User: The target is intracellular protease 1 from Euryarchaeota.

Target sequence: MVCILMWVAQEGFRDEELFIPQSIFEEKGYTVTVVSHNEGTAWSKFGKIIEVQGIEDINLEDYDVFLLVGGPGTFNLSDDKTLHTYLKEAEKKLPLFGGICYAPNIMARSGVLKGKKATVWGGPDIFEKKGVIFESKDVVKDGNIITANGPDAALNWAKEITKYIECELKK

Starting minibinder: MTRRETLERILASPNLREFDRGFIRVALRFLAGEMTEEDREFVRDYLEKERANPEEVLYKPEPEFLEALYRRIQ

Predicted structure:
């Protein structure tokens, strides 16, 4: 059973970047756990209210995939120490991780994209400083890291993640 | 949940920015039929800010609600 952890900001996460991938993953029979800093609720840019687990109740070793969702609220997490710690642990322990929209900027800031190819929303200003190779594509895969540049790429991001899972993790 | 109930839940958020909070209050007045002239000006300012700097605005209603709101401020 493939278990996917998706992290969203508590306030203002981007709807398409959670709900489209979640639907595709659950249709494939994968389990999706949605997490934020605090257990309780999170709300999206377009006003959807969802229940989330708190990150301190999560054991990363129970998961195969870690994904960071973007949105305007995710900008507030750029230098969040807790998020950076979990990104580094995911890079060490999990067979697949990724981020969409602004999330690859945070991943770069945390150091987990050094030497890797990635894409990001809004342009790659921090990428050069952090040793990240920017590719101006909707979705970029480099080994076990899959990034996408925004909500219009959410479907293709989820398809690339599903393809990796089916070709690499289930075999 | 109704749209009014959703807006009230978001308005109660501890980390909501003041600009987003102001817009939600205007949206609640719109739903109650109680918009003021100051509210109309605020909606125009909100829409311009979201267009120009979308990362500074946490909440944006779905397009149908936004269009209804925009018609009311004409």
């Amino acid at each position: 059973m493939v278990c996917i952890l998706m992290w969203v900001a508590q306030e203002g996460f981007r709807d398409e970047e959670l709900f489209i991938p979640q639907s595709i993953f659950e249709e494939k029979g994968y389990t999706v756990t949605v997490v934020s800093h605090n257990e309780g609720t999170a709300w999206s840019k377009f006003g959807k209210i969802i229940e989330v687990q708190g990150i301190e109740d999560i054991n990363l070793e129970d998961y195969d995939v870690f994904l960071l969702v973007g949105g305007p609220g995710t900008f507030n997490l750029s230098d969040d120490k807790t998020l950076h710690t979990y990104l580094k642990e995911a890079e060490k322990k999990l067979p697949l991780f990724g981020g969409i929209c602004y999330a690859p900027n945070i991943m770069a800031r945390s150091g987990v994209l050094k030497g890797k190819k990635a894409t990001v929303w809004g342009g790659p200003d921090i990428f050069e400083k952090k040793g990240v190779i920017f590719e101006s594509k909707d979705v970029v895969k480099d080994g076990n890291i899959i990034t996408a540049n925004g909500p219009d790429a959410a479907l293709n991001w989820a398809k690339e993640i599903t393809k990796y899972i089916e070709c690499e993790l289930k075999k | 949940m109704t749209r009014r109930e959703t807006l009230e839940r978001i308005l109660a958020s501890p980390n909501l920015r003041e600009f987003d909070r102001g817009f939600i209050r205007v949206a609640l007045r719109f739903l109650a039929g109680e918009m003021t002239e100051e509210d109309r000006e605020f909606v125009r300012d909100y829409l311009e800010k979201e267009r120009a700097n979308p990362e500074e605005v946490l909440y944006k209603p779905e397009p149908e609600f936004l269009e209804a709101l925009y018609r009311r401020i004409q």

Advisor: Every structure and outcome here is computed from models of the binding interface, and none is measured.

User: What does R3Q do to the binder in the first round?

Advisor: It is predicted to be strongly deleterious. R3, in the binder's first helix, has no steady contact with the target, yet with glutamine there the binder cannot be placed reliably. Contacts do not explain this result, and the starting design remains the incumbent.

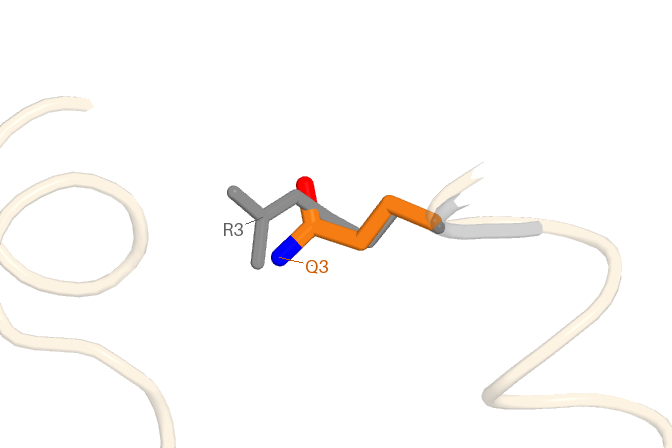
R3Q overlaid on the earlier pose, with the old side chain gray and the new one orange; target residues, blue in these close-ups, are too distant to appear here. Each close-up shows one of several predicted models, with close polar atoms joined by dashes; the description keeps to bonds found in a majority of the models.

User: What about T6V, in the same helix?

Advisor: The edit is predicted to be very harmful in this design. The binder's T6 rests against target G47, whereas the valine variant has no dependable bound position. Valine is about the same size, with a methyl replacing the hydroxyl, so the cause is unclear.

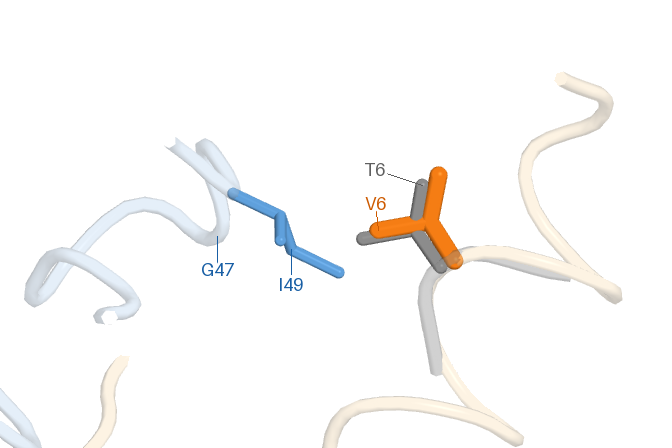
T6V overlaid on the earlier pose, beside target G47 and I49.

User: And I10L?

Advisor: This is also predicted to be strongly deleterious. The binder's I10 lies against target W43 from the first helix, and with leucine the docking becomes uncertain. Both are hydrophobic, but isoleucine branches nearer the backbone, so shape may matter beside this tryptophan.

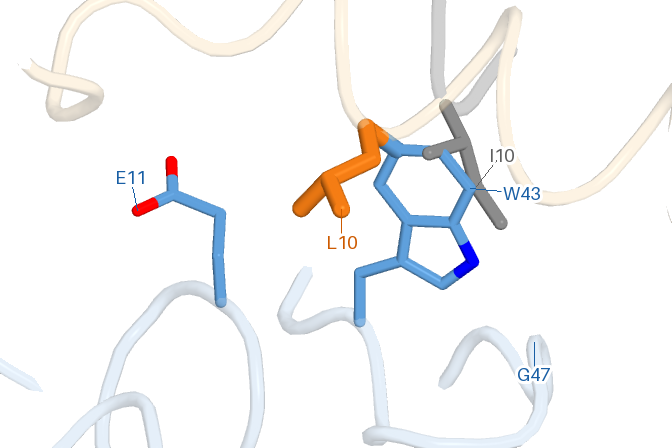
I10L with target E11, W43 and G47.

User: How does Y59S fare?

Advisor: It is predicted to do great harm. Y59, in the loop after the binder's third helix, covers target W43, F46 and G47. Serine yields no trustworthy complex, plausibly because it is too small and polar to replace the ring.

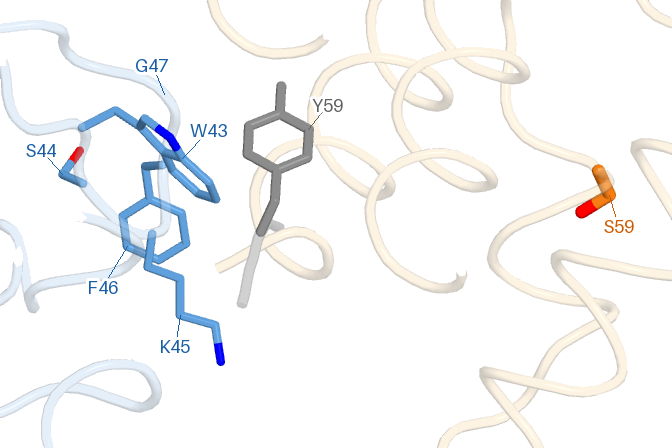
Y59S overlaid on the earlier pose, near target W43, K45, F46 and G47.

User: What happens with E55Y, in that same loop?

Advisor: E55Y is predicted to be beneficial and becomes the incumbent. The binder's glutamate only grazes target P72, F75 and W121. Tyrosine settles against all three, plus G71 and Y102, while binder P54 gains contact with W121. This largely aromatic, nonpolar patch probably accepts a ring more readily than a charged carboxylate.

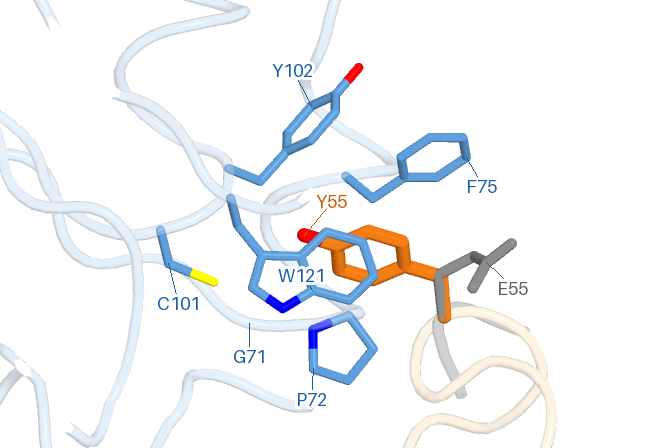
E55Y among target G71, P72, F75, Y102 and W121.

User: With Y55 in place, what does L58A do?

Advisor: The prediction is that it is severely deleterious. The binder's loop residue L58 touches both W43 and P72 on the target, and the alanine variant finds no convincing placement. A lone methyl is probably too short to bridge them.

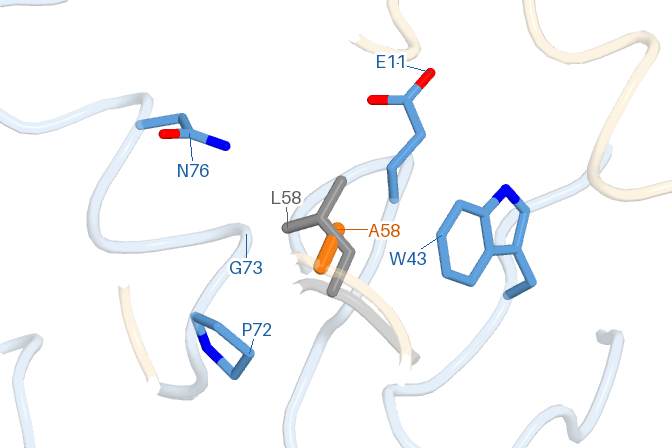
L58A near target W43 and P72.

User: What about Y59D?

Advisor: Aspartate is predicted to be very harmful. In the incumbent, binder Y59 contacts only target G47, yet replacing it leaves the binding arrangement unresolved. As with serine, losing the ring may be the problem, perhaps compounded here by a charge.

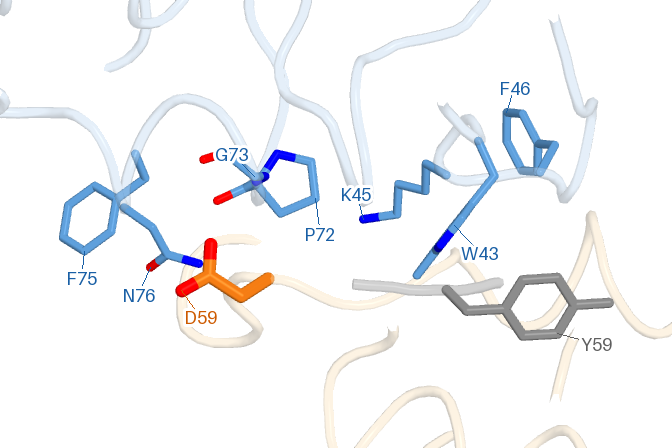
Y59D overlaid on the earlier pose, with target residues including W43, K45 and F46.

User: How does T6V fare on the design carrying Y55?

Advisor: Here it is predicted to be helpful, making T6V+E55Y the incumbent. Binder V6 sits against target G47 just as threonine does, and a nonpolar side chain may suit that contact. The contacts do not explain the reversal from round two. Possibly the extra grip at position 55 lets the design accommodate the edit.

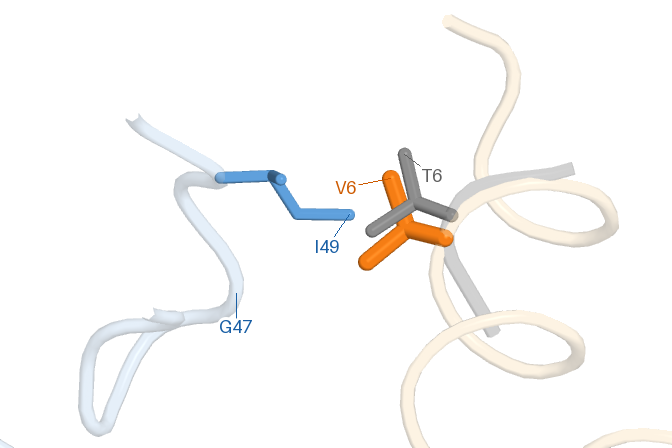
T6V beside target G47 and I49.

User: What does L16F do?

Advisor: It is predicted to be highly deleterious. L16, in the loop after the binder's first helix, leans on target W43. With phenylalanine, no reliable complex emerges. A rigid ring may not fit where the leucine does.

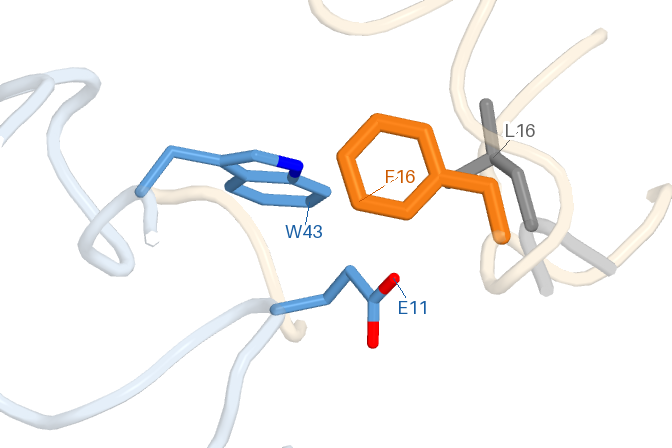
L16F overlaid on the earlier pose, near target E11 and W43.

User: And L16Y?

Advisor: Tyrosine, too, is predicted to be very harmful. Leucine's contact with target W43 again gives way to an uncertain placement. The ring fares badly with or without a hydroxyl, which suggests that its bulk or shape is responsible.

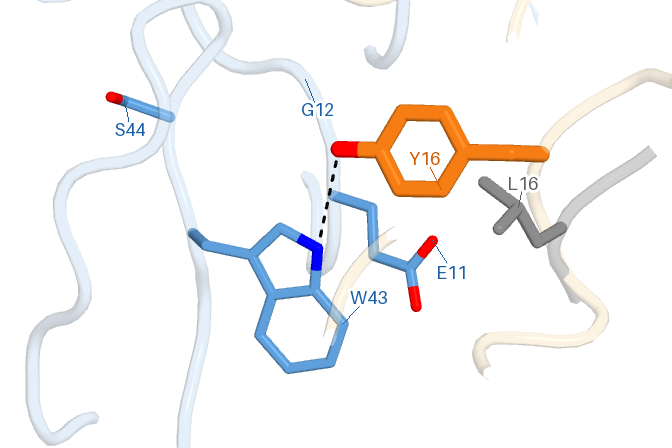
L16Y with target E11, G12, W43 and S44.

User: What is the effect of Y55M?

Advisor: Methionine is predicted to be beneficial, so the incumbent now carries V6 and M55. It keeps tyrosine's contacts with target G71, P72, F75 and W121 but gives up Y102, while binder Y59 regains target F46. An aromatic side chain is apparently unnecessary here. A flexible, hydrophobic one may mold to the patch and let the loop sit better.

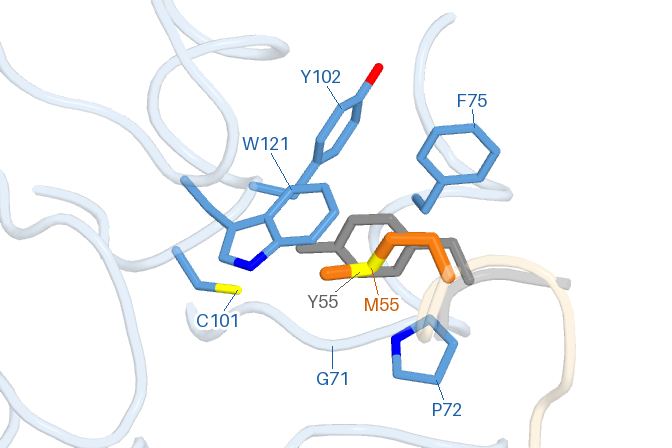
Y55M among target G71, P72, F75, Y102 and W121.

User: What about K60V?

Advisor: This edit is predicted to be neutral, and the incumbent stays. Like the binder's lysine, valine touches target K45 and F46 and forms a backbone-to-backbone hydrogen bond with K45. That bond needs no particular side chain, which may explain the tolerance. Elsewhere, binder R9 loses its hydrogen bond to target T41 without an evident net cost.

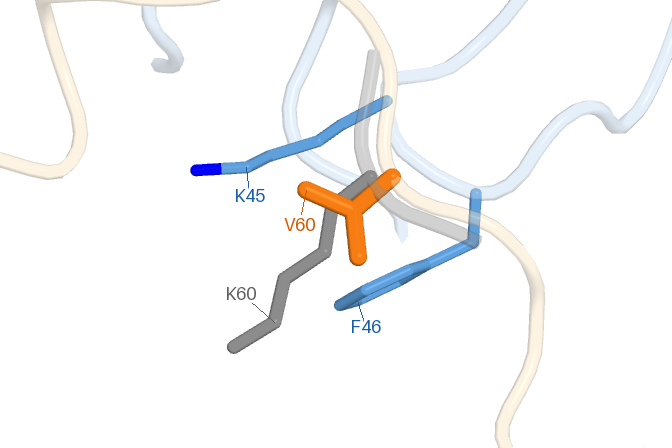
K60V beside target K45 and F46.

User: How does L58F compare with the incumbent?

Advisor: It is predicted to be harmful. Phenylalanine retains leucine's contacts with target W43 and P72 and adds E11 and G73. Binder N15 and V57 gain backbone hydrogen bonds to target N76 and K45, respectively, and binder M55 reaches target C101. However, binder Y59 loses target F46. The larger ring may shift the loop unfavorably, so added contacts need not mean a better fit.

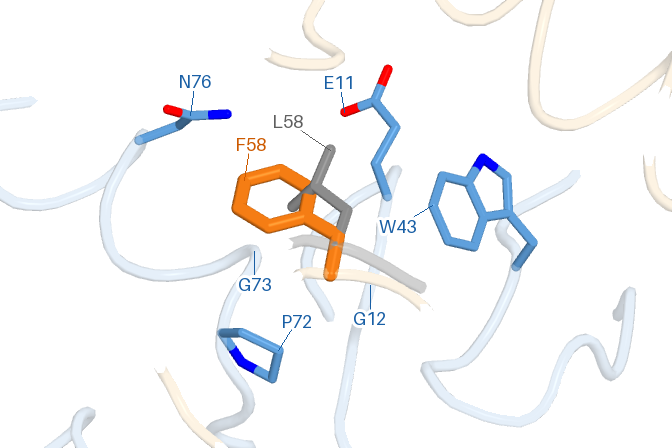
L58F among target E11, W43, P72 and G73.

User: And E56M?

Advisor: It is predicted to be harmless but brings no gain, so it is not kept. The binder's E56 has no consistent partner on the target, whereas methionine reaches F75. Meanwhile, binder S13 stops packing against target W43, and the two changes may cancel.

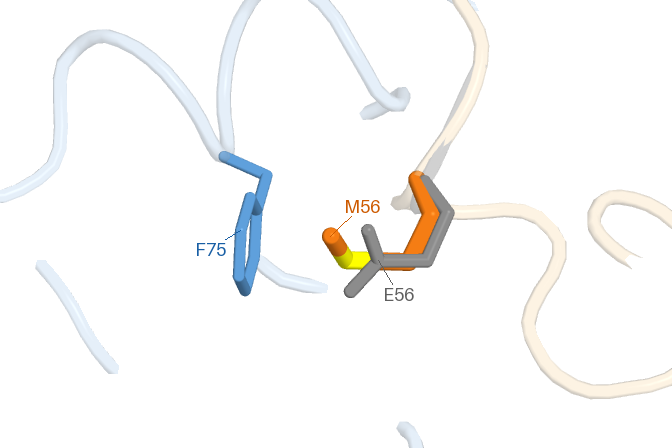
E56M beside target F75.

User: What does P54T do?

Advisor: The predicted effect is strongly deleterious. The binder's P54 rests on target W121, and its backbone forms a hydrogen bond to target K45. With threonine, the binder's position becomes doubtful. Proline's ring probably both suits the tryptophan face and holds the loop in shape.

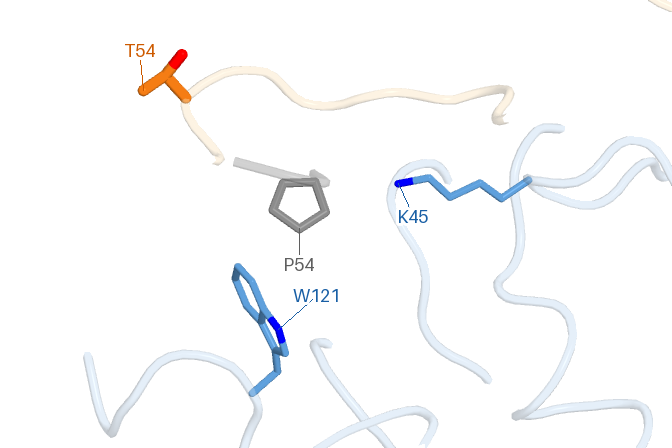
P54T overlaid on the earlier pose, with target K45 and W121.

User: What about M55K?

Advisor: Lysine is predicted to be very harmful. Binder M55 nestles among target G71, P72, F75 and W121, while the lysine variant has no credible docking. Both side chains are long and flexible, so charge is the likely difficulty. That agrees with tyrosine and methionine both outperforming glutamate here.

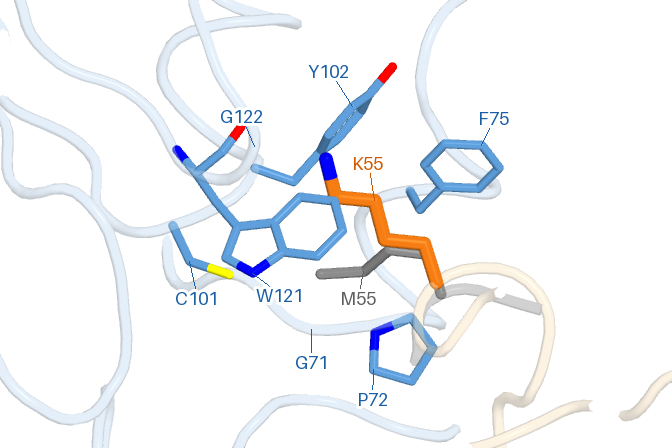
M55K overlaid on the earlier pose, among target G71, P72, F75 and W121.

User: How does L58A fare alongside V6 and M55?

Advisor: It is again predicted to be strongly deleterious, though this time a bound arrangement can be modelled. Alanine keeps target W43 but loses P72, and binder Y59 loses target F46. A new backbone hydrogen bond from binder V57 to target K45 does not compensate. With smaller and larger replacements both faring worse, leucine seems well sized for this space.

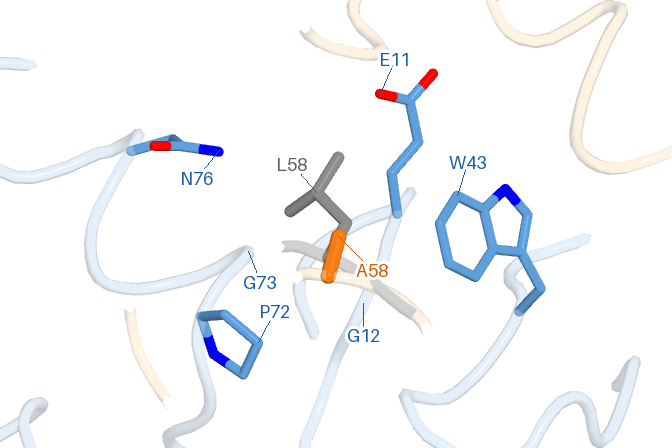
L58A near target W43 and P72.

User: Which design is best overall, and what does this target want from a binder?

Advisor: The best is T6V+E55M relative to the start. It is predicted to be far better than the starting design, and its interface is modelled with confidence.

Its sequence is: MTRREVLERILASPNLREFDRGFIRVALRFLAGEMTEEDREFVRDYLEKERANPMEVLYKPEPEFLEALYRRIQ

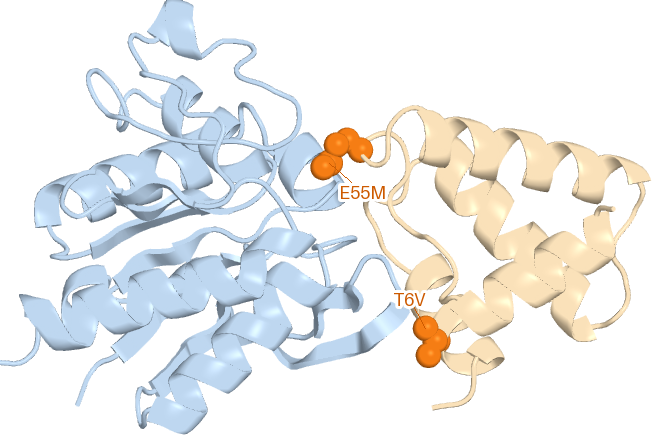
The whole final complex, with the target pale blue, the binder pale orange and the side chains that differ from the start as orange spheres.

The predictions favor closely fitted hydrophobic side chains on two neighboring target surfaces. For the patch formed by G71, P72, F75 and W121, they favor an uncharged, hydrophobic residue at binder position 55, with methionine ahead of tyrosine, and proline at 54. Around target W43, they favor binder I10, L16 and L58, the last also reaching P72. Binder Y59 covers target F46 and G47, and V6 meets G47 and I49, although valine helps only after position 55 has changed.

Polar contacts accompany this packing in the model. Binder R9 and S13 form hydrogen bonds to target T41 and W43, respectively, while target K45 makes a salt bridge with binder E50 and hydrogen bonds with the backbone at 54 and 60. The edits at 56 and 60 are tolerated without benefit.

The predictions disfavor charge at 55, the aromatic rings tried at 16 and 58, alanine at 58, and small polar residues at 59. They also warn against P54T, the seemingly mild I10L, and R3Q, even though R3 has no steady target contact.